The target is the PEPxxWA-CTERM sorting domain-containing protein of Sphingomonas aliaeris.

Target sequence: MKMMNKALLGAAVAVSALSAATPALATVYVVNRTIGGASVIGTITTDSTIGVIREGNITDFSLTFDGSAGPLTANKATGTTIVVGSALVASATEMTFDYSSSENGLILGMNDFSAFLCSVSVDISCTGGDKGVTQIIYNNAAFIQPLTGVQAFATVATAAVPEPATWGMMIAGFGVMGAALRTRRRTMKVAFG

Starting minibinder: QKLKEFESKLDSLDDGMSAEEFLELLLEFLEFVKENSEDDEIKRLFLRFLDEYFRFLRRNKQR

The predicted pose of the binder on its target:
């Protein structure tokens, strides 16, 4: 009697085409910030509201936080969206936050707060007393950028007609497998074969 | 009222709470915040909790 214990590694990688990438009434804003040794790159998707943005107006986000311990990704389904007050404003070209306002804040990130982006006005803080700042929290460390007044927080990826640059963010996901060869490090991707 | 309970717990954080206990309280409050996502006062209190949590981590790191 032989027992064959097949460790079935046949977990199908369901590489589904983006089924919900519709150009309907959604507006995508690109976040691309680097503060010290941490970065946050990704998108915030809204219901196309122009003006004050509240949590209900944010229909999705997808942010990758990166630094010394590697990438961590959060999205609306698995993460936290908190918008306090009316300092977050969207226009046809950008999303802004007013860092000189009063009692306003924005948190986008992971539910366990291992990585998140926080913007707060001049009189409130989200980590350890720093006020009037944008912060990237990554691996329990804070990377802090003091700011004043109304500042761009994210820029629209597309306004009315999709552009190749907007599709670049989605294609970059598909191109990661093909872009392994384009990584410039001599020994990084190609040589580690 | 739940808000007063969380305010009271915030005021009592000096009772030797561990980092793990503090994080558990923060996450419990987050669930309350998600149930009350239109109430800015609840969300402002949450930001104070988050701030105190990271202050707590910095204090214990300096030890």
């Amino acid at each position: 009697m032989k027992m064959m214990n097949k460790a079935l590694l046949g977990a199908a990688v369901a590489v589904s085409a983006l089924s919900a990438a519709t150009p309907a009434l959604a507006t995508v804003y690109v976040v691309n910030r680097t503060i010290g040794g941490a970065s946050v790159i990704g998108t915030i998707t809204t219901d196309s509201t122009i003006g004050v943005i509240r949590e209900g107006n944010i229909t999705d986000f997808s942010l990758t936080f990166d630094g010394s311990a590697g990438p961590l990704t959060a999205n609306k389904a698995t993460g936290t969206t908190i918008v306090v007050g009316s300092a977050l404003v969207a226009s046809a070209t950008e999303m802004t936050f007013d860092y000189s306002s009063s009692e306003n804040g924005l948190i986008l990130g992971m539910n366990d707060f291992s990585a998140f982006l926080c913007s707060v006005s001049v009189d409130i803080s989200c980590t350890g007393g720093d006020k009037g700042v944008t912060q990237i929290i990554y691996n329990n460390a804070a990377f802090i950028q003091p700011l004043t007044g109304v500042q761009a927080f994210a820029t629209v990826a597309t306004a009315a007609v999709p552009e190749p640059a907007t599709w670049g963010m989605m294609i970059a996901g598909f191109g990661v497998m093909g872009a392994a060869l384009r990584t410039r490090r001599r020994t990084m991707k190609v040589a580690f074969g | 009222q739940k808000l007063k309970e969380f305010e009271s717990k915030l005021d009592s954080l000096d009772d030797g709470m561990s980092a793990e206990e503090f994080l558990e309280l923060l996450l419990e409050f987050l669930e309350f915040v998600k149930e009350n996502s239109e109430d800015d006062e609840i969300k402002r209190l949450f930001l104070r909790f988050l701030d105190e949590y990271f202050r707590f981590l910095r204090r214990n790191k300096q030890r």

All structures and outcomes here are computed predictions, and none has been tested experimentally.

The first mutant is L27S+D40W+F54S. In the starting binder, Leu27 rests on target Phe113, Asp40 forms a salt bridge with target Arg54, and Phe54 covers target Phe116, Thr127 and Ile137. The set is predicted to be tolerated, and the start remains the baseline. Trp40 gives up the salt bridge, while Ser54 hydrogen-bonds to target Gln135 and the Cys126 backbone, perhaps offsetting the lost packing.

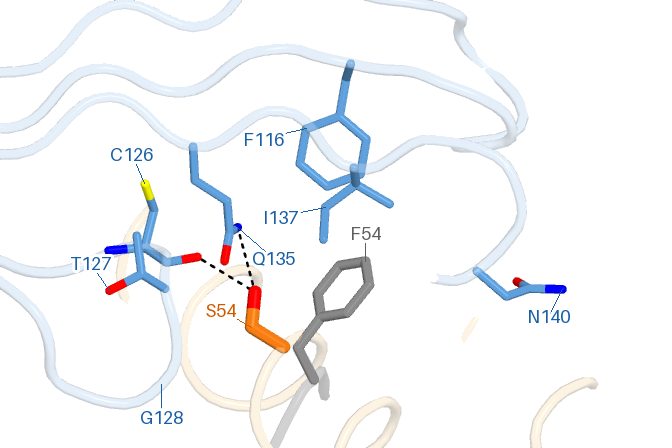
F54S near target Phe116, Cys126 and Gln135, with the old side chain gray, the new one orange and target residues blue. In every panel, a dashed line is a polar contact in that particular model; only those that persist from model to model count as bonds in the text.

In F32Y+L47F+Q62A, only binder Leu47 starts at the interface, against target Ile107 and Ile124. Computed binding goes up, and this mutant becomes the baseline. Phe47 keeps both partners and adds target Val84, Gly105, Val120 and Cys126. The ring probably fills this hydrophobic pocket better than leucine, although the two replacements without contacts may also contribute.

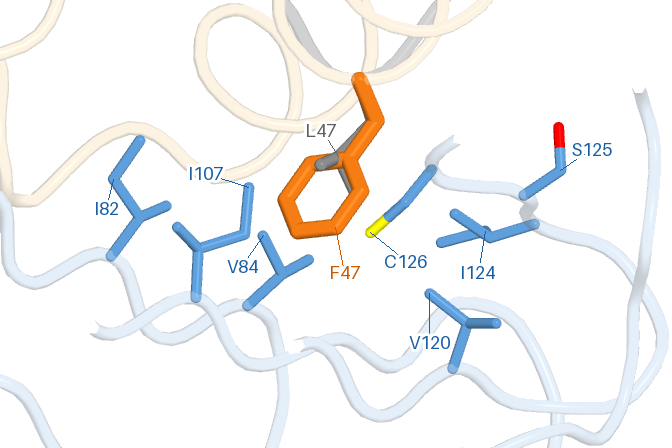
L47F among target Val84, Ile107, Val120 and Ile124.

M17I+F54Q+N60K+A62Q changes three non-contacting binder residues and Phe54, which now spans target Phe113, Phe116, Thr127, Ile137 and Asn140. It ranks level with the baseline and is not kept. Gln54 retains only target Phe116 and Thr127, suggesting that the ring's wider reach is dispensable.

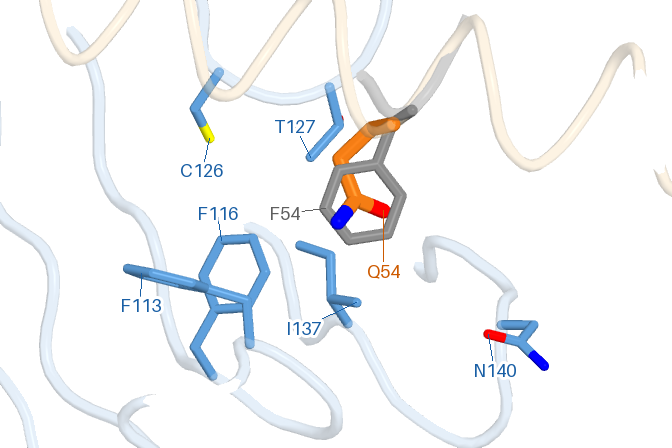
F54Q beside target Phe113, Phe116 and Thr127.

L30V+K43E+F54W alters binder Phe54 along with Leu30, on target Phe113, and Lys43, which pairs with target Glu55 and lies across Ile82 and Val84. It ranks far worse, and no reliable bound arrangement emerges. Charge reversal near target Glu55 and the bulk of tryptophan are possible causes that cannot be separated.

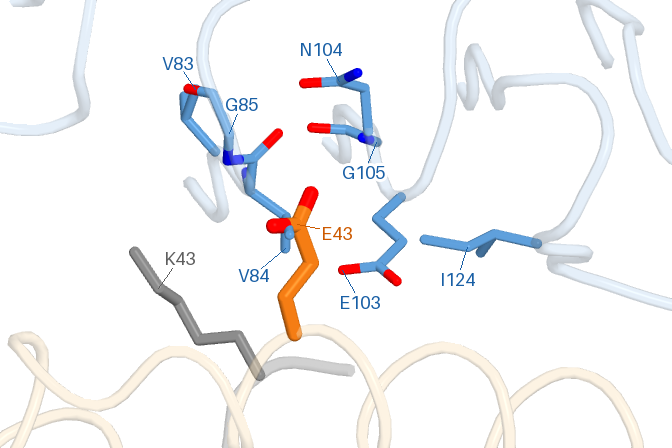
K43E laid onto the baseline pose, near target Val83, Val84 and Glu103.

D40M+L50F+R58Q replaces the binder's partner for target Arg54, the leucine on target Phe113 and Phe116, and an arginine grazing target Gly128. Predicted binding drops sharply. Met40 loses the salt bridge, Gln58 has no lasting contact, and Phe50 additionally reaches target Ile107 and Cys126. Since the first mutant tolerated losing that bridge, crowding by Phe50 or removal of Arg58 is the likelier cause.

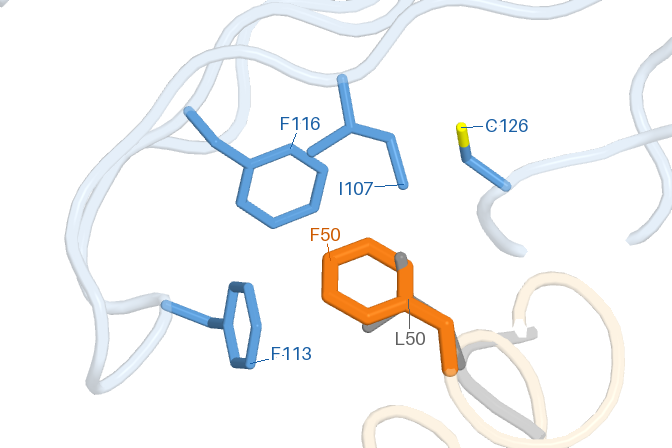
L50F with target Ile107, Phe113, Phe116 and Cys126.

L26D+F47M+D51H+L57V changes binder Leu26 on target Phe113, Phe47 in its pocket, Asp51, which hydrogen-bonds along the target's Ser125–Gly129 loop, and Leu57 at the edge of target Asn140. The combination is predicted to weaken binding. His51 preserves the hydrogen bonds, but Asp26 and Val57 make no contact, and Met47 keeps only target Gly105, Ile107 and Ile124. Reduced hydrophobic packing is a plausible explanation.

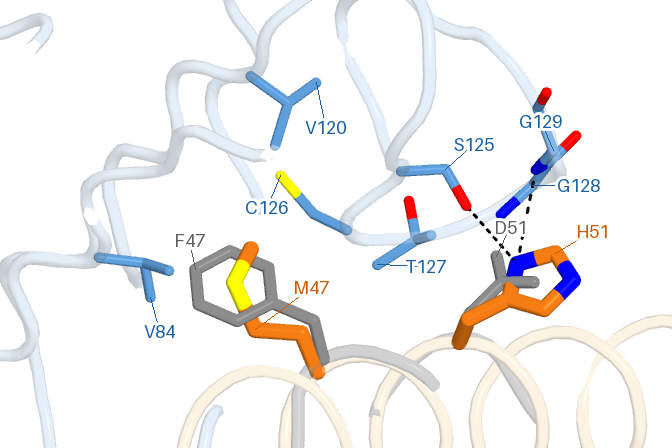
F47M and D51H near target Val84, Val120 and the Ser125–Gly129 loop.

In L23E+L30F+S37R+R55E, the outgoing binder residues Leu23 and Ser37 brush target Asp112 and Glu55, respectively, while Leu30 and Arg55 rest on target Phe113 and Gly128. The ranking hardly moves, and the baseline stands. Phe30 extends to target Thr80, Ile82 and Asn111, and Arg37 forms a salt bridge with target Glu55. These gains may be cancelled as binder Leu26 and Leu27 leave target Phe113 and Glu55 of the binder makes no contact.

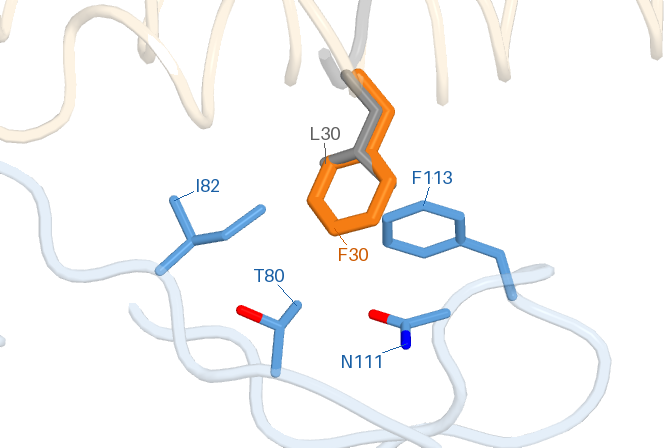
L30F with target Thr80, Ile82, Asn111 and Phe113.

L27Y+K43P+F54K+R58F replaces binder Leu27 and Phe54, both on target Phe113, Lys43, paired with target Glu55, and Arg58, near target Gly128. The result ranks much worse, without a dependable placement on the target. Proline may disrupt the binder's third helix, and Lys54 would bring charge to a largely nonpolar patch, but neither effect is isolated.

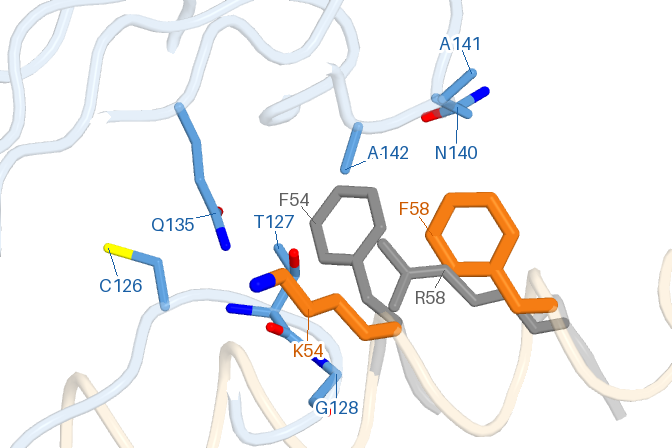
F54K and R58F laid onto the baseline pose, near target Thr127, Gln135 and Asn140.

A19V+L23K+I42A+K61A involves little existing contact: binder Leu23 skims target Asp112, and Lys61 skims target Asn140. The set is predicted to strengthen binding and is carried forward as the baseline. Lys23 settles against target Asp112, where a positive charge is complementary, and binder Lys34 gains target Thr80. The other new side chains touch nothing on the target, so the contacts explain the gain only in part.

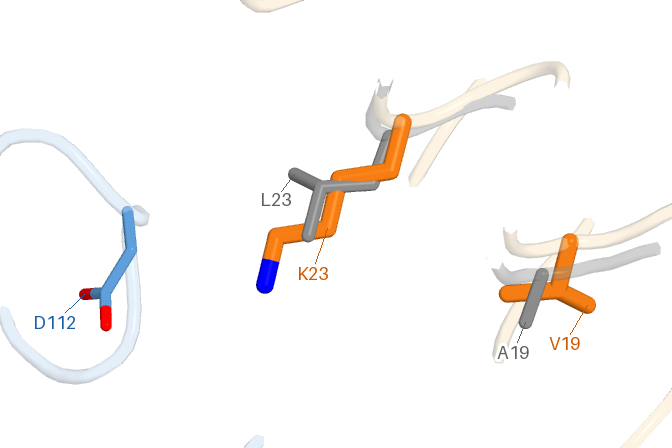
L23K and A19V, with target Asp112.

Q1D+E28D+N60K changes three binder residues with no stable target contact. Computed binding is essentially unchanged, and the mutant is set aside. The new residues also stay clear of the target. Binder Lys23 loses target Asp112, suggesting that this contact matters little alone.

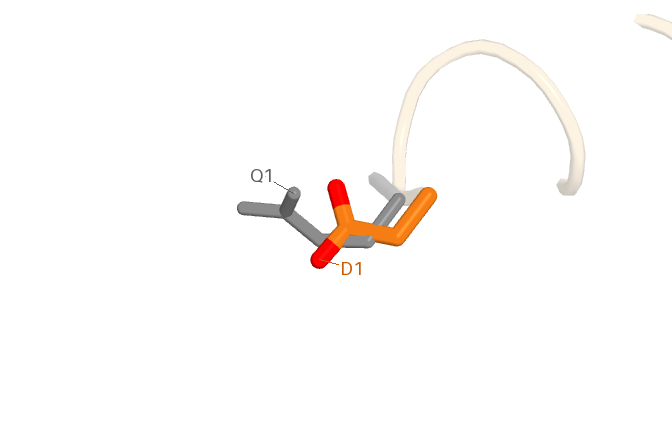
Q1D, with no target residue close enough to be drawn.

R44K+F46E+F54Y changes binder Arg44, bonded to both the side chain and backbone of target Glu103, Phe46, on target Ile82 and Phe113, and Phe54, over target Phe116. It is predicted to be severely damaging. Lys44 keeps the salt bridge but not the backbone bond, Tyr54 retains most of its packing, and Glu46 loses target Phe113. A carboxylate in that hydrophobic setting is the leading suspect.

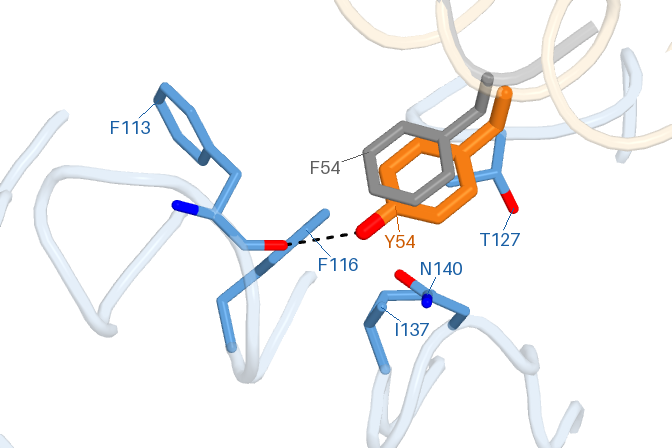
F54Y with target Phe113, Phe116, Ile137 and Asn140.

K43E+L50I+D51Y+R58E replaces binder Lys43 at target Glu55, Leu50 on target Phe113 and Phe116, Asp51 on the Ser125–Gly129 target loop, and Arg58, which in this baseline hydrogen-bonds to target Thr127 and the Asn140 backbone. Computed binding goes down. Ile50 keeps both partners, but Glu43 faces a like charge, Tyr51 holds only its backbone bond to target Cys126 and some packing, and Glu58 disengages. The lost polar interactions probably add up.

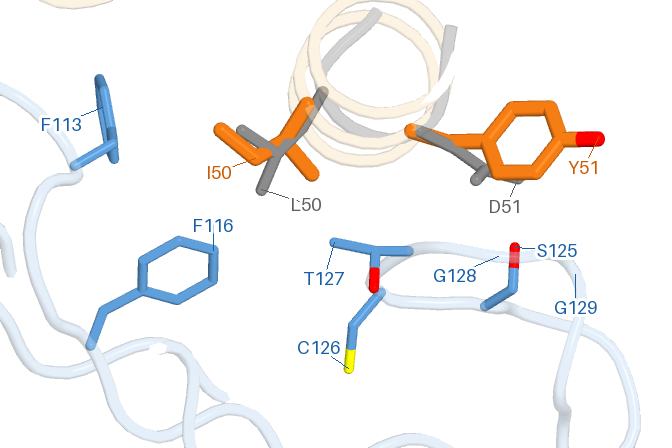
D51Y and L50I beside target Phe113, Phe116 and the Ser125–Gly129 loop.

V33F+K43W+R58S changes binder Val33, lightly touching target Ile82, together with Lys43 and Arg58, the partners of target Glu55 and Thr127. The mutant falls far below the baseline and yields no trustworthy complex. Two large rings may crowd the surface around target Ile82 while two polar anchors are removed.

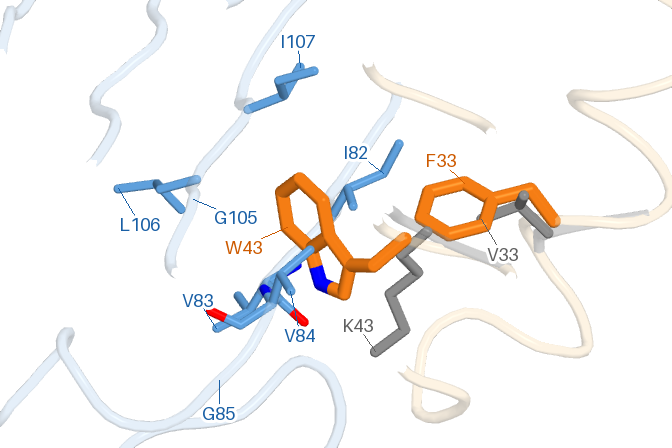
K43W and V33F laid onto the baseline pose, near target Ile82, Val83 and Val84.

F46V+F47L+L57N+R58Q replaces the binder rings on target Phe113 and in the Ile107 pocket, plus the two residues meeting target Asn140. These replacements are predicted to diminish binding greatly. Val46 keeps only target Ile82, Leu47 only target Ile107 and Ile124, and Gln58 makes neither hydrogen bond. The smaller side chains likely underfill the center of the interface, consistent with the earlier gain accompanying L47F.

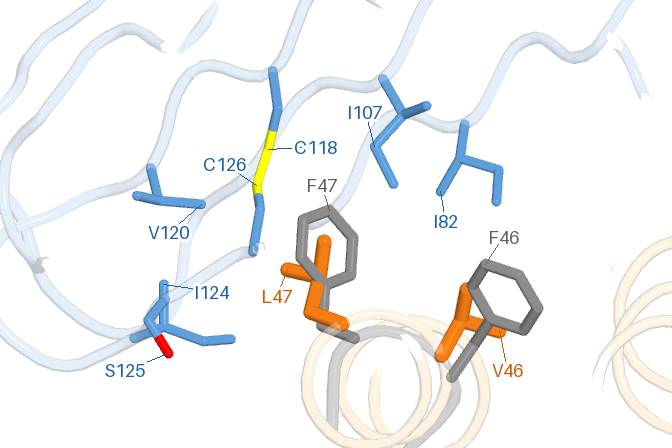
F47L and F46V among target Ile82, Ile107, Val120 and Ile124.

K43R+F47H+F54E alters binder Lys43 at target Glu55, Phe47 in the pocket and Phe54 over target Phe116. It ranks far worse, and its bound position is too uncertain to interpret. Arginine conserves the charge at position 43, so a polar ring and an acid on hydrophobic surfaces seem the more probable liabilities.

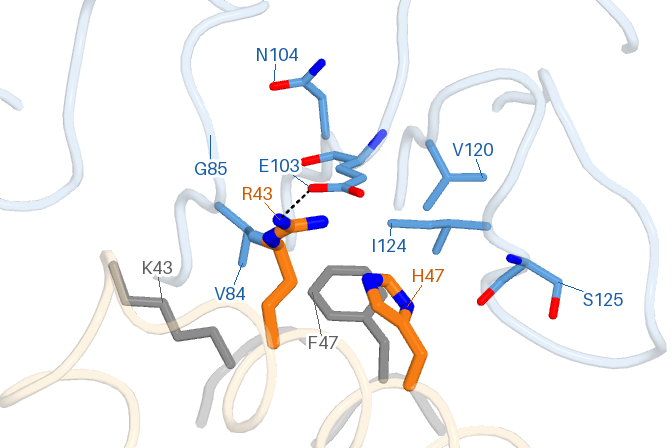
F47H and K43R laid onto the baseline pose, near target Val84, Glu103 and Ile124.

Q1D+F54M+L57K changes the binder's non-contacting first residue, Phe54 over target Phe116, and Leu57 on target Asn140. The set is predicted to be neutral and is not adopted. Met54 touches only target Phe116 and Thr127, and Lys57 hydrogen-bonds to target Asn140. Position 54 again appears to accept an uncharged, nonaromatic side chain.

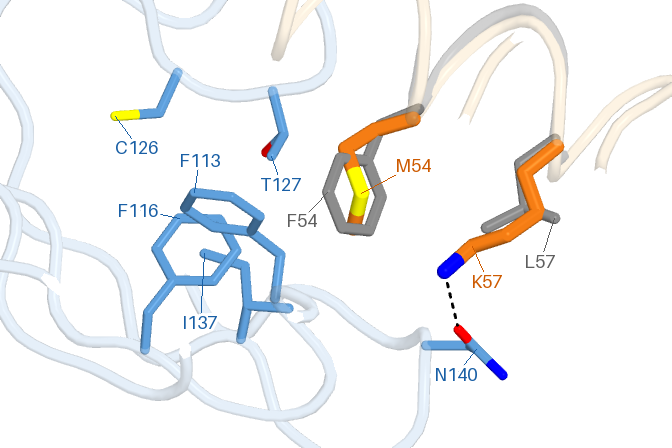
F54M and L57K with target Phe116, Thr127 and Asn140.

K23E+F46K+R58S replaces binder Lys23 on target Asp112, Phe46 on target Ile82 and Phe113, and Arg58 at target Thr127 and Asn140. Predicted binding weakens, and the binder shifts position. Glu23 and Ser58 make no contact, Lys46 only grazes target Ile82 and Phe174, and binder Leu26, Leu27 and Leu30 all leave target Phe113. Phe46 may therefore help hold that hydrophobic cluster together.

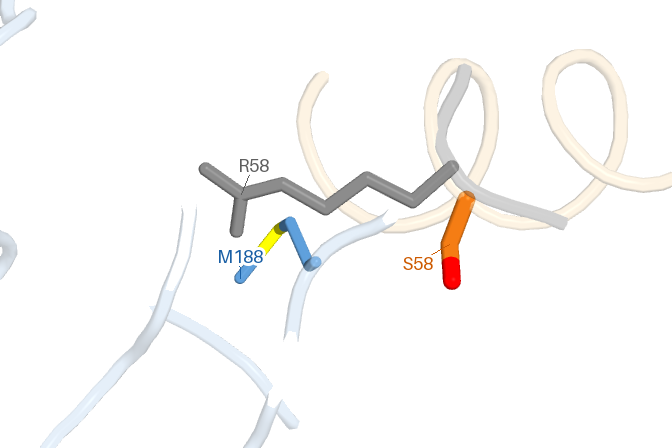
R58S with the old binder laid onto the new pose, and target Met188.

K23E+E38V+D51P changes binder Lys23 on target Asp112, Glu38 at the fringe of target Arg54, and Asp51 on the Ser125–Gly129 target loop. It ranks worse. Glu23 and Val38 have no partners, and Pro51 lies against the loop without hydrogen bonds. Proline lacks a backbone NH and can distort a helix, which may also explain why binder Phe47 loses target Leu106 and Cys126.

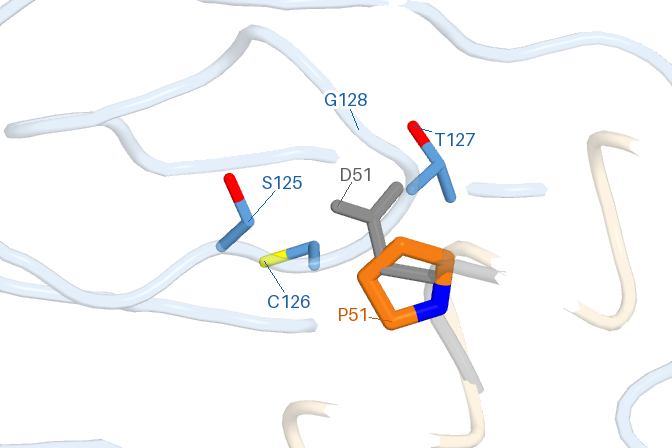
D51P against target Ser125, Cys126, Thr127 and Gly128.

The best design carries F32Y+L47F+Q62A and A19V+L23K+I42A+K61A. It ranks better than the start, and its interface is predicted with confidence.

Final sequence: QKLKEFESKLDSLDDGMSVEEFKELLLEFLEYVKENSEDDEAKRLFFRFLDEYFRFLRRNAAR

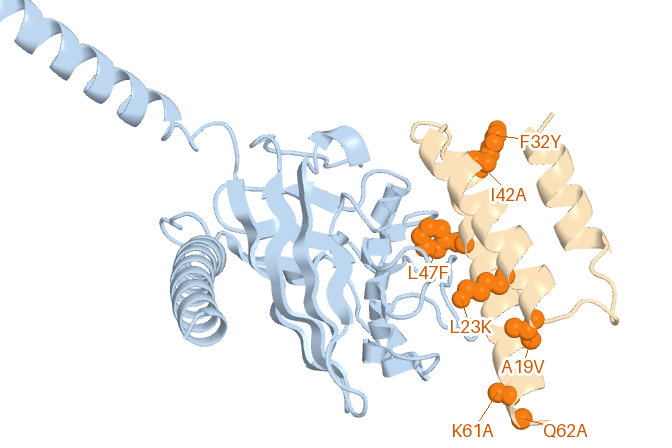
The whole final complex, with the target pale blue, the binder pale orange and side chains that differ from the start as orange spheres.

The predictions favor a hydrophobic center on the binder's third helix, although no replacement is tested alone. Phe47 fills the target pocket formed by Val84, Ile107, Val120 and Ile124. Binder Phe46 and Leu50 enclose target Phe113, supported by leucines 26, 27 and 30 from the second helix.

Around this center, the predictions favor binder Lys43 opposite target Glu55, Arg44 at target Glu103, Asp51 along the Ser125–Gly129 target loop, and Arg58 near target Thr127 and Asn140. Every mutant altering one of these ranks worse. Binder Lys23 suits target Asp112 but appears secondary, as does the salt bridge from binder Asp40. Position 54 tolerates serine, glutamine or methionine, whereas charged residues and larger rings there occur only in much poorer mutants. The changes to avoid, by these predictions, are charged or smaller side chains at binder positions 46 and 47, added bulk at 50, charge reversal at 43, and proline within the third helix.